Q: The target is bacterial V-type ATP synthase subunit F: MNQKAEVAAIGTDESILIFNAVGIRTFMTKSMTEADQIIFQLVNQKFKIIYVSEEIYSNIPETILKYQSQTFPVIIPIPTKEGSQNVGLKKIQENVEKAIGINIF

The starting nanobody, numbered sequentially along its chain, is: EVQLVESGGGLVQAGGSLRLFCAASGFTFDDDYWAWLRQAPGKRREWVALISFIGRTFYAKSVKDRFTISRDNAKNTVSLQMNSLKPEDTAIYFCAKGVQIIGEFETSWGQGTQVTVSS

Structure prediction before any mutation:
């Protein structure tokens, strides 16, 4: 089974590309309308975890609220602090392995 | 399809330096990035460095200020200058190249090159 189809990342700048380098489906956009459309399509594809940059998370509160009571998808904001980009990615890799039960690295 | 070949690995004493290279064959794209990852024996693969299509660089905390990623778009290559090497840097190093196709990034990885740092 392709476990990578269960996790995606959406960001507004090049820092999101680190997710793609480690094998996560990755989208980059500055449009909140496009980000919302991407989330909708990922939900239809039964994605379980969707990482979004903090800028996107803050600007789509209706979408966040819509999915908040559901088991999936879990929409997780990515901190924008410089140090947490490096530390946060290691934690994200660990959390993905725990959530989908395989080592994707 | 993009194929990647790493080179420049080898055995080096602690405190030494090594420069890795990776060349891509196939089509080039405007919105691409390069990255280096590594995997030590018994450990998970970890991200090391990334350079974007506009030249922005990102480094893992463990290698910041010791490693430098550079790209040469004319030769379709990326390099990793590794200074002040430590035994903990011993790993297989993989290059990665991601290209944007219809709004989504797709990543290719190389086969890897061994770096061994002796005490």
């Amino acid at each position: 089974m392709n476990q990578k189809a269960e996790v995606a990342a959406i960001g507004t700048d090049e820092s999101i590309l680190i997710f793609n380098a480690v094998g996560i489906r990755t989208f980059m956009t500055k449009s909140m309308t496009e980000a919302d459309q991407i989330i909708f399509q990922l939900v239809n594809q039964k994605f379980k975890i969707i990482y979004v940059s903090e800028e996107i998370y803050s600007n789509i509160p209706e979408t966040i609220l819509k999915y908040q009571s559901q088991t999936f998808p879990v929409i997780i904001p990515i901190p924008t602090k410089e140090g947490s980009q490096n530390v946060g990615l290691k934690k994200i890799q660990e959390n993905v392995e725990k959530a989908i039960g395989i080592n994707i690295f | 399809e993009v194929q990647l070949v790493e080179s420049g690995g080898g055995l080096v004493q602690a405190g030494g330096s090594l420069r890795l290279f990776c060349a891509a064959s196939g089509f080039t794209f405007d919105d691409d990035y390069w990255a280096w990852l590594r995997q030590a024996p018994g450990k998970r693969r970890e991200w090391v460095a990334l350079i974007s299509f506009i030249g922005r660089t990102f480094y893992a905390k463990s290698v910041k200020d010791r490693f430098t990623i550079s790209r040469d778009n004319a030769k379709n290559t990326v390099s990793l200058q590794m200074n002040s090497l430590k035994p903990e840097d011993t790993a297989i190093y993989f290059c990665a190249k991601g290209v944007q196709i219809i709004g989504e990034f797709e990543t290719s990885w190389g086969q890897g090159t061994q770096v061994t740092v002796s005490s």

A: All structures and binding outcomes here are computed, and none has been measured experimentally.

Q: What happens on changing the binder's glycine 98 to threonine and glutamate 104 to leucine?

A: In CDR3, Gly98 grazes target Asn20, while Glu104 forms a salt bridge with target Arg25 and rests against Phe27. Predicted binding is far weaker, with no reliable pose. Either change could be responsible.

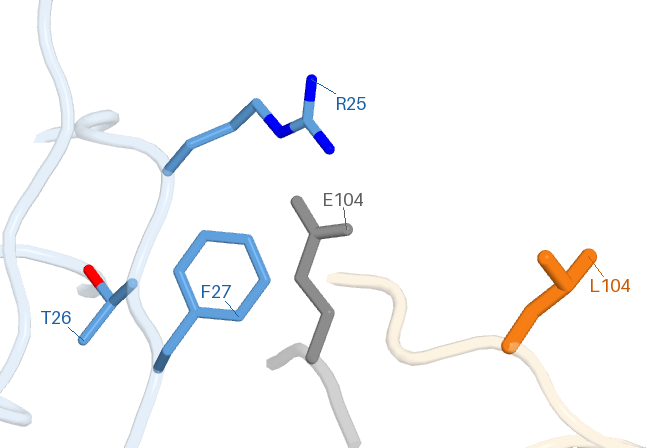
Glutamate 104 to leucine, overlaid on the parent pose, with the old side chain gray, the new orange, and target Arg25, Thr26 and Phe27 blue. These views use one predicted model apiece and draw its polar contacts as dashes; the text counts only contacts that most of the models share.

Q: And alanine 35 to tyrosine with leucine 50 to isoleucine?

A: Ala35 in CDR1 just reaches target Ala21, and Leu50 in CDR2 lies against the target's helical Leu17 and Ile18. The variant scores far below the parent sequence. Its placement is uncertain; tyrosine may crowd the helix, or isoleucine's branching may fit poorly.

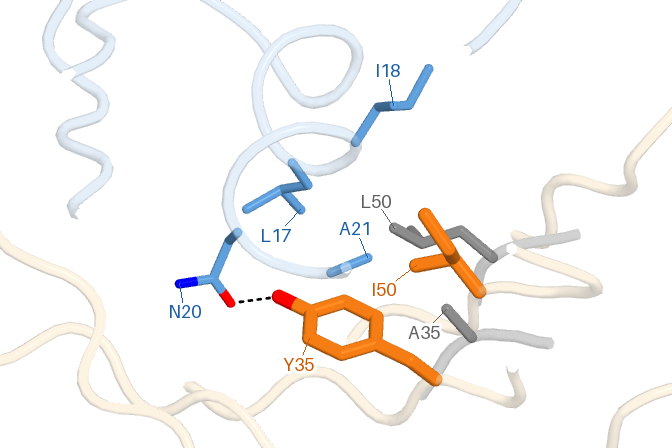
Alanine 35 to tyrosine and leucine 50 to isoleucine, near target Leu17, Ile18 and Ala21.

Q: What about glutamate 104 to arginine?

A: This reverses the charge facing target Arg25, yet predicted affinity is about the same. Arg104 lies against target Arg25 and Phe27 despite the like charges, and binder Phe53 settles against target Glu14. The salt bridge seems dispensable.

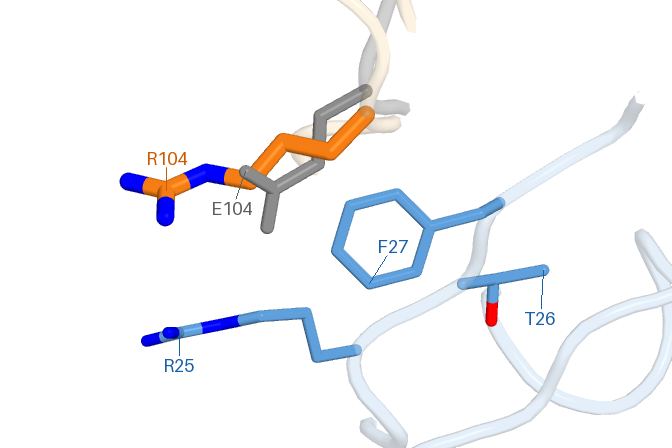
Glutamate 104 to arginine, beside target Arg25 and Phe27.

Q: Tyrosine 33 to tryptophan with serine 52 to glutamate?

A: Tyr33 in CDR1 covers target Leu17, Asn20 and Ala21, hydrogen bonding to Asn20 and the Ala21 backbone. Ser52 in CDR2 touches target Glu14. The pair is expected to reduce affinity sharply. No dependable pose emerges; tryptophan could be too large, and glutamate could repel Glu14.

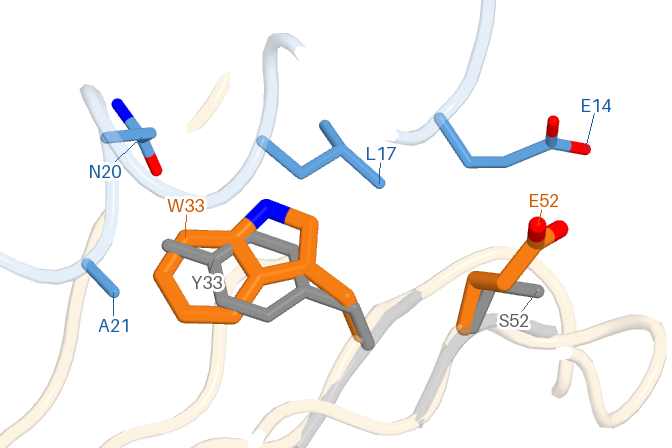
Tyrosine 33 to tryptophan and serine 52 to glutamate, overlaid on the parent pose near target Glu14 and Asn20.

Q: How about phenylalanine 53 to alanine with isoleucine 54 to serine?

A: In CDR2, Phe53 brushes target Glu14 and Met28, and Ile54 leans on Glu14. This variant comes out ahead in the prediction and becomes the parent sequence. Ala53 hardly contacts Glu14, but binder Ser54 and Ser52 both hydrogen bond to it, while binder Arg56 loses its salt bridge there. Hydroxyls probably suit that carboxylate better than hydrocarbon does, though neither change is isolated.

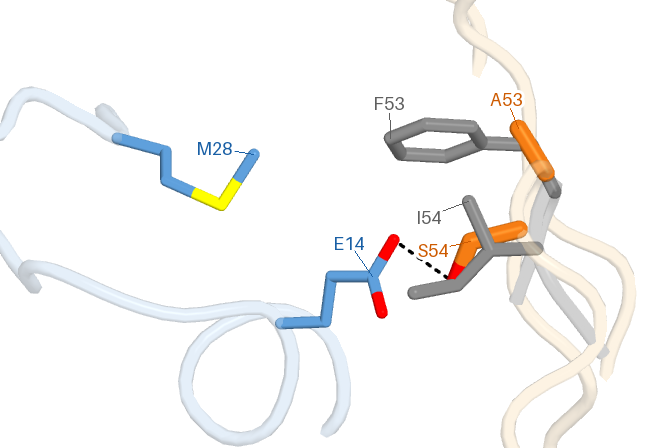
Phenylalanine 53 to alanine and isoleucine 54 to serine, with target Glu14 and Met28.

Q: What does glutamate 106 to tyrosine do?

A: Glu106 in CDR3 only skims target Asn20. Predicted affinity is higher, so the change is kept. Tyrosine makes equally little contact, but binder Gly103 gains a backbone hydrogen bond with target Met28. The effect may be indirect, through the loop's shape.

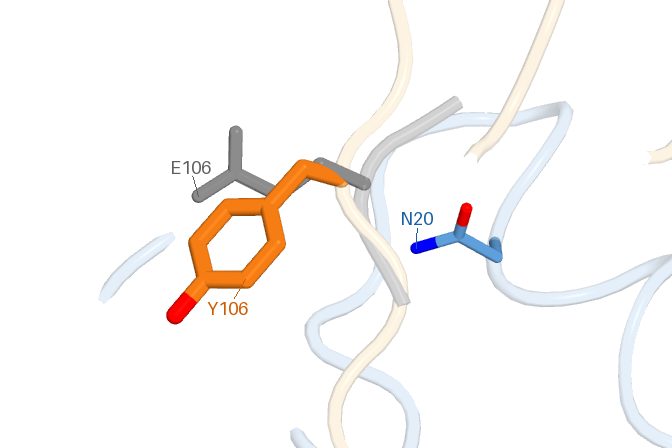
Glutamate 106 to tyrosine, near target Asn20.

Q: And glycine 103 to aspartate?

A: Gly103 makes that bond to the target strand at Met28. With aspartate, the design falls far behind in the prediction and cannot be placed reliably. The loop may need glycine's small size or backbone freedom.

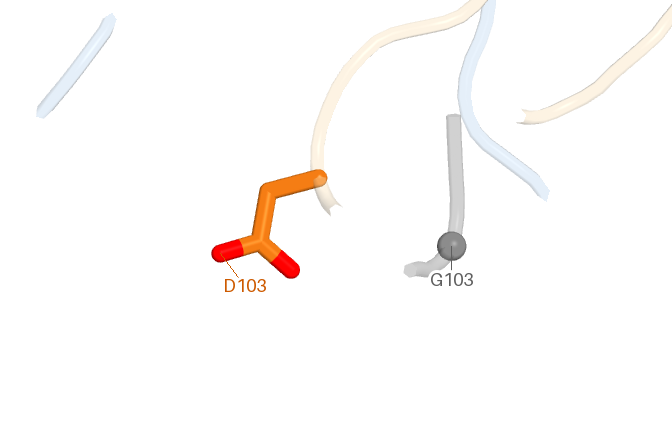
Glycine 103 to aspartate, overlaid on the parent pose.

Q: What about phenylalanine 105 to tryptophan with threonine 107 to leucine?

A: Phe105 in CDR3 contacts target Leu17, Asn20 and Met28, and its backbone bonds to Asn20 and Thr26. Binder Thr107 hydrogen bonds to Asn20's side chain and backbone. Predicted binding is weaker. Trp105 keeps the backbone bonds but packs against target Thr26 instead of Met28, and Leu107 meets target Ala21. Binder Gly103 loses its bond, and framework Trp109 loses its hydrogen bond to target Ala21 and its contact with Gly23. Added bulk at either position may displace these neighbors.

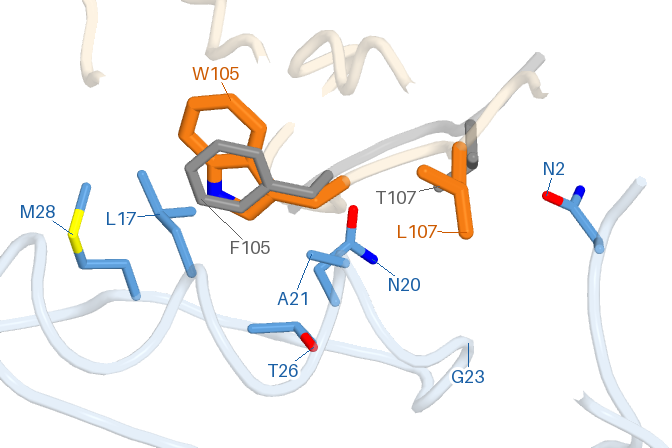
Phenylalanine 105 to tryptophan and threonine 107 to leucine, with target Leu17, Asn20, Ala21 and Thr26.

Q: Tyrosine 33 to phenylalanine?

A: This removes the hydroxyl that bonds to target Asn20 and Ala21. The variant scores below the parent sequence. The ring keeps its packing, but both bonds disappear, as does binder Gly103's bond to target Met28. The hydroxyl likely helps anchor the binder.

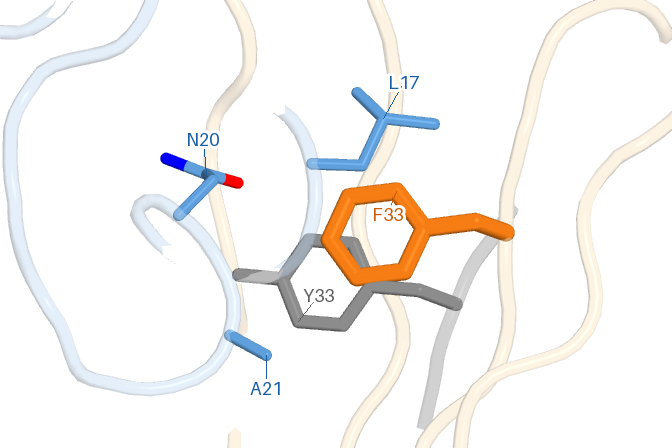
Tyrosine 33 to phenylalanine, beside target Leu17, Asn20 and Ala21.

Q: What if phenylalanine 105 to tryptophan comes with threonine 107 to asparagine?

A: Both original residues engage target Asn20, and replacing them leaves predicted affinity about level. Trp105 sits as before, while Asn107 touches target Met1 and Asn20 and bonds to the Asn20 and Ala21 backbones. Binder Lys61 reaches target Val87, binder Trp109 trades target Gly23 for Val22, and binder Gly103 again loses its bond. The comparison points to leucine as the earlier pair's liability.

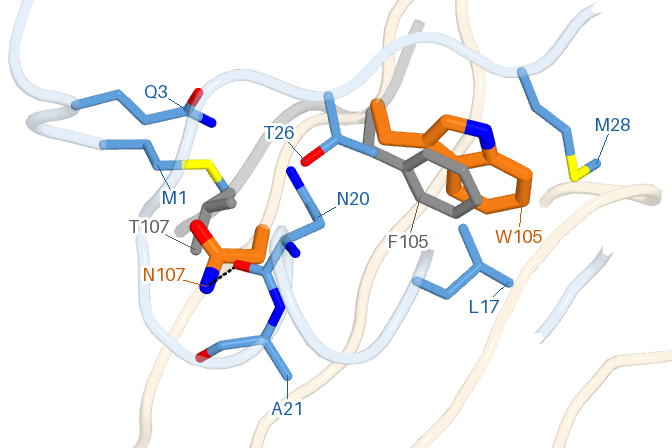
Phenylalanine 105 to tryptophan and threonine 107 to asparagine, with target Met1, Asn20, Ala21 and Thr26.

Q: And tyrosine 59 to phenylalanine?

A: Tyr59 in CDR2 has no lasting contact with the target. The prediction is essentially unchanged, and tyrosine stays. Phe59 merely grazes target Asn86, suggesting a peripheral position.

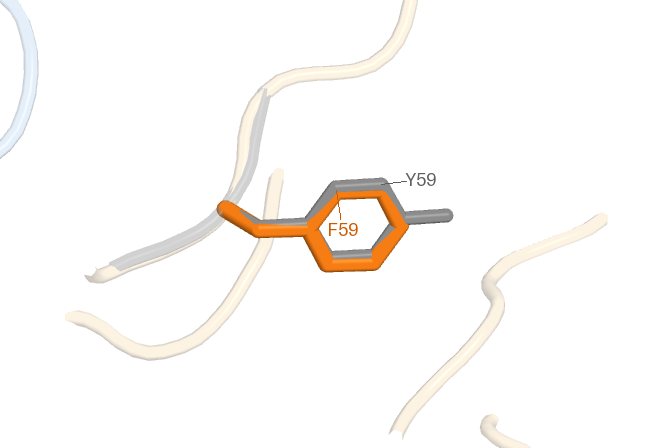
Tyrosine 59 to phenylalanine, with the parent overlaid on the variant's pose.

Q: How does tyrosine 33 to valine fare?

A: Tyr33 holds target Leu17, Asn20 and Ala21 through its ring and hydroxyl. Predicted affinity is much lower, and no convincing pose remains. Valine probably gives up the packing as well as the hydrogen bonds.

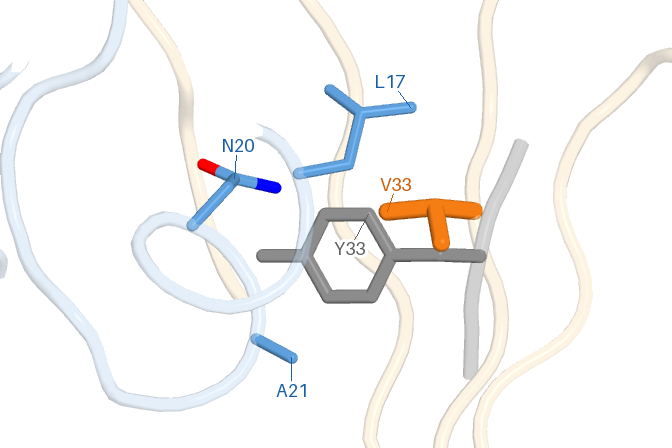
Tyrosine 33 to valine, near target Leu17, Asn20 and Ala21.

Q: Serine 52 to threonine with threonine 107 to leucine?

A: Ser52 hydrogen bonds to target Glu14, and Thr107 to target Asn20. The pair comes out behind in the prediction. Thr52 preserves serine's contacts, whereas Leu107 shifts to target Ala21. Binder Trp109 again loses its bond to Ala21 and its contact with target Gly23, and binder Leu37 leaves target Val22. Leucine is the likelier cause.

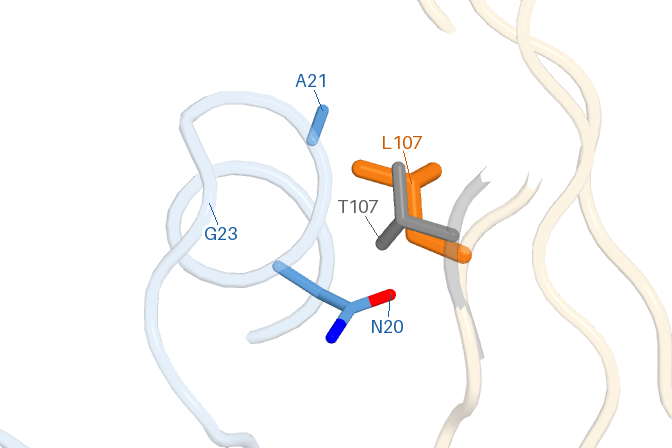
Threonine 107 to leucine, beside target Asn20, Ala21 and Gly23.

Q: And threonine 107 to phenylalanine?

A: Replacing the threonine bonded to target Asn20 with this ring is expected to reduce affinity. Phe107 rests on target Asn20 and Gly23 without hydrogen bonds. Large hydrophobic groups seem to fit poorly here.

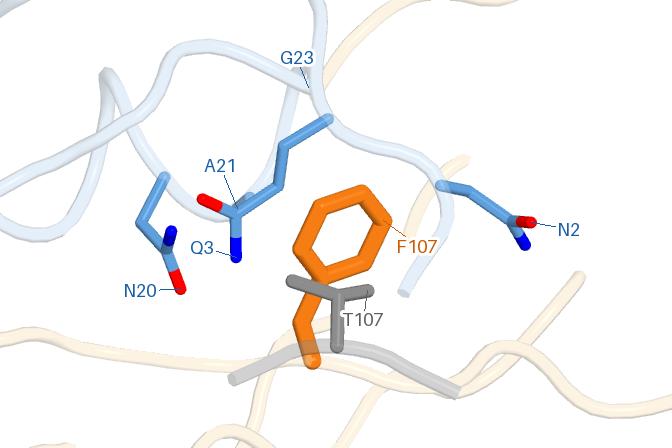
Threonine 107 to phenylalanine, with target Asn20, Ala21 and Gly23.

Q: What about glutamate 104 to tryptophan?

A: Glu104 lies across target Arg25 and Phe27, pairing with the arginine's charge. This variant scores far below the parent sequence and has no trustworthy pose. Since arginine is tolerated, the position may need a flexible, polar side chain more than a particular charge.

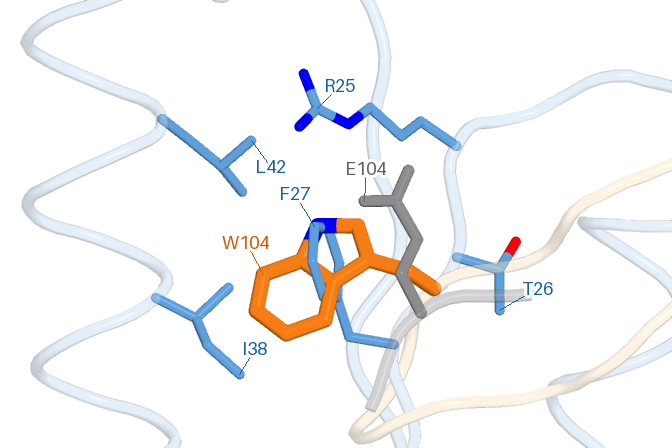
Glutamate 104 to tryptophan, overlaid on the parent pose near target Arg25 and Phe27.

Q: Phenylalanine 105 to tyrosine?

A: Phe105 nestles against target Leu17, Asn20 and Met28. Predicted binding holds steady, so phenylalanine remains. Tyr105 keeps the same packing and backbone bonds, and its hydroxyl apparently adds little.

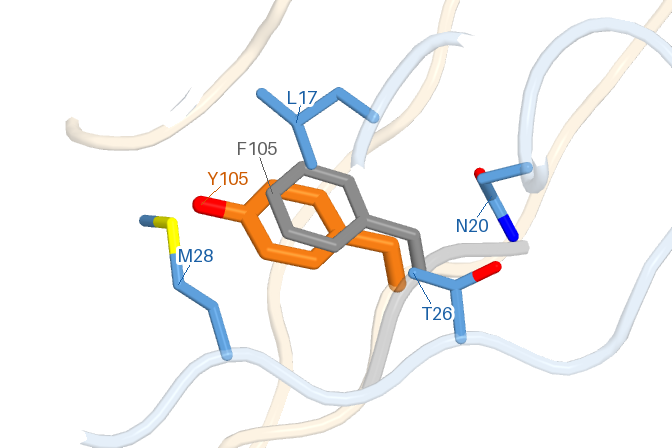
Phenylalanine 105 to tyrosine, among target Leu17, Asn20, Thr26 and Met28.

Q: And threonine 107 to proline?

A: Thr107 supplies two hydrogen bonds to target Asn20. The change is expected to enhance affinity and joins the parent sequence. Pro107 simply rests against Asn20, so the contacts do not explain the gain. Its compact ring may hold the backbone in a suitable shape.

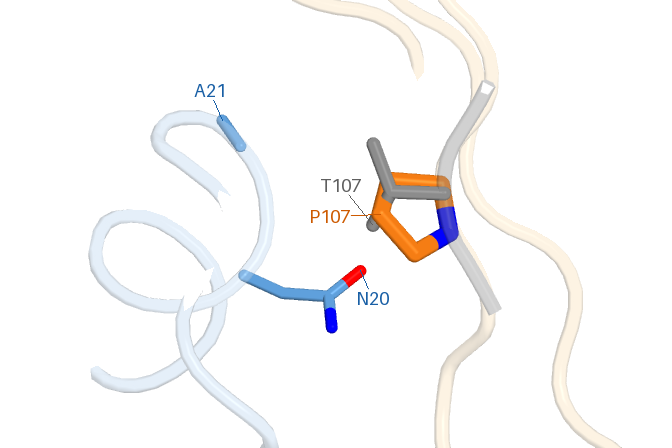
Threonine 107 to proline, beside target Asn20 and Ala21.

Q: What does proline 107 to leucine do?

A: Pro107 sits against target Asn20, and with leucine there, predicted affinity is lower. Leu107 contacts target Ala21 instead, and binder Trp109 parts from target Gly23. Extra bulk or lost rigidity could account for this.

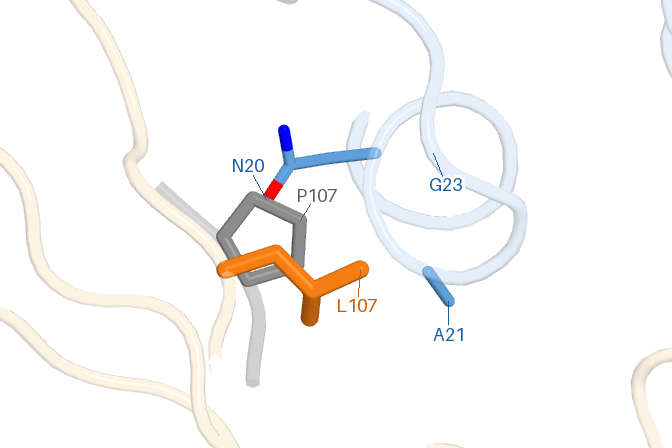
Proline 107 to leucine, near target Asn20, Ala21 and Gly23.

Q: Tyrosine 33 to aspartate with glycine 103 to arginine?

A: Tyr33 covers the target helix around Asn20, and Gly103 bonds to the backbone of target Met28. Predicted binding is far weaker, without a reliable pose. Both positions are sensitive to other substitutions, so either change might suffice.

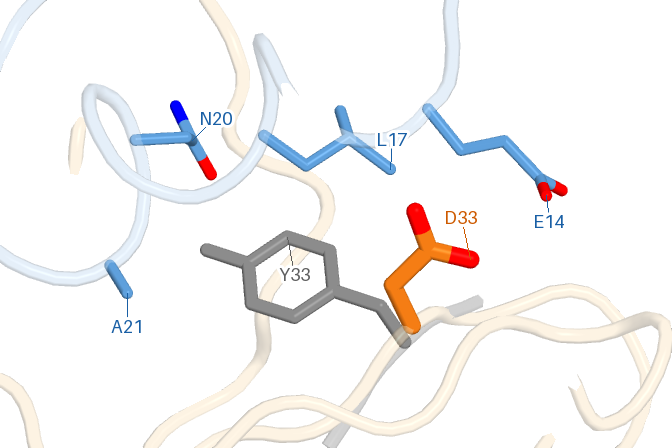
Tyrosine 33 to aspartate, overlaid on the parent pose near target Leu17, Asn20 and Ala21.

Q: Which sequence ranks highest overall?

A: It combines phenylalanine 53 to alanine, isoleucine 54 to serine, glutamate 106 to tyrosine and threonine 107 to proline. It scores far above the start, with a confidently predicted interface: EVQLVESGGGLVQAGGSLRLFCAASGFTFDDDYWAWLRQAPGKRREWVALISASGRTFYAKSVKDRFTISRDNAKNTVSLQMNSLKPEDTAIYFCAKGVQIIGEFYPSWGQGTQVTVSS

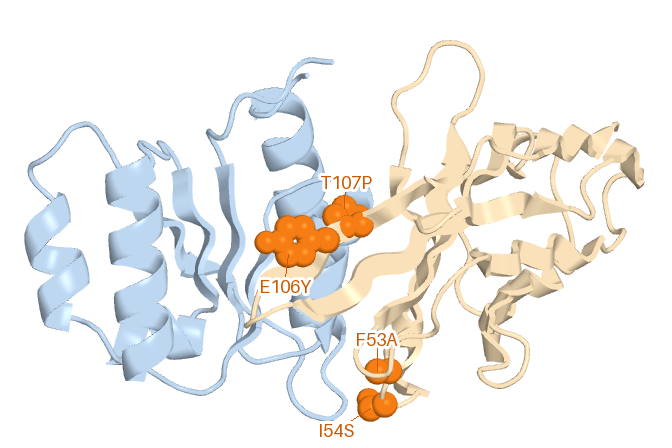
The whole complex, with the target pale blue, the binder pale orange and side chains that differ from the start as orange spheres.

Q: What does this target want from a binder?

A: The predictions favor hydrophobic cover for the target helix around Leu17, Ile18 and Ala21, with hydrogen bonds alongside. On the binder, Tyr33 provides both, supported by Leu37, Trp47, Leu50, Phe58 and Trp109. Target Glu14 suits small hydroxyl side chains at binder positions 52 and 54, with Ala53 between them. In the top design's model, binder Arg56 also pairs with target Asp13 and Glu14.

In CDR3, they favor Gly103 and an aromatic residue at 105, whose backbones bond to the target strand, and a flexible residue of either charge at 104. Tyrosine at 106 and proline at 107 are preferred, perhaps for loop shape. They argue against replacing Tyr33 or Gly103, and against large hydrophobic side chains at 104 or 107.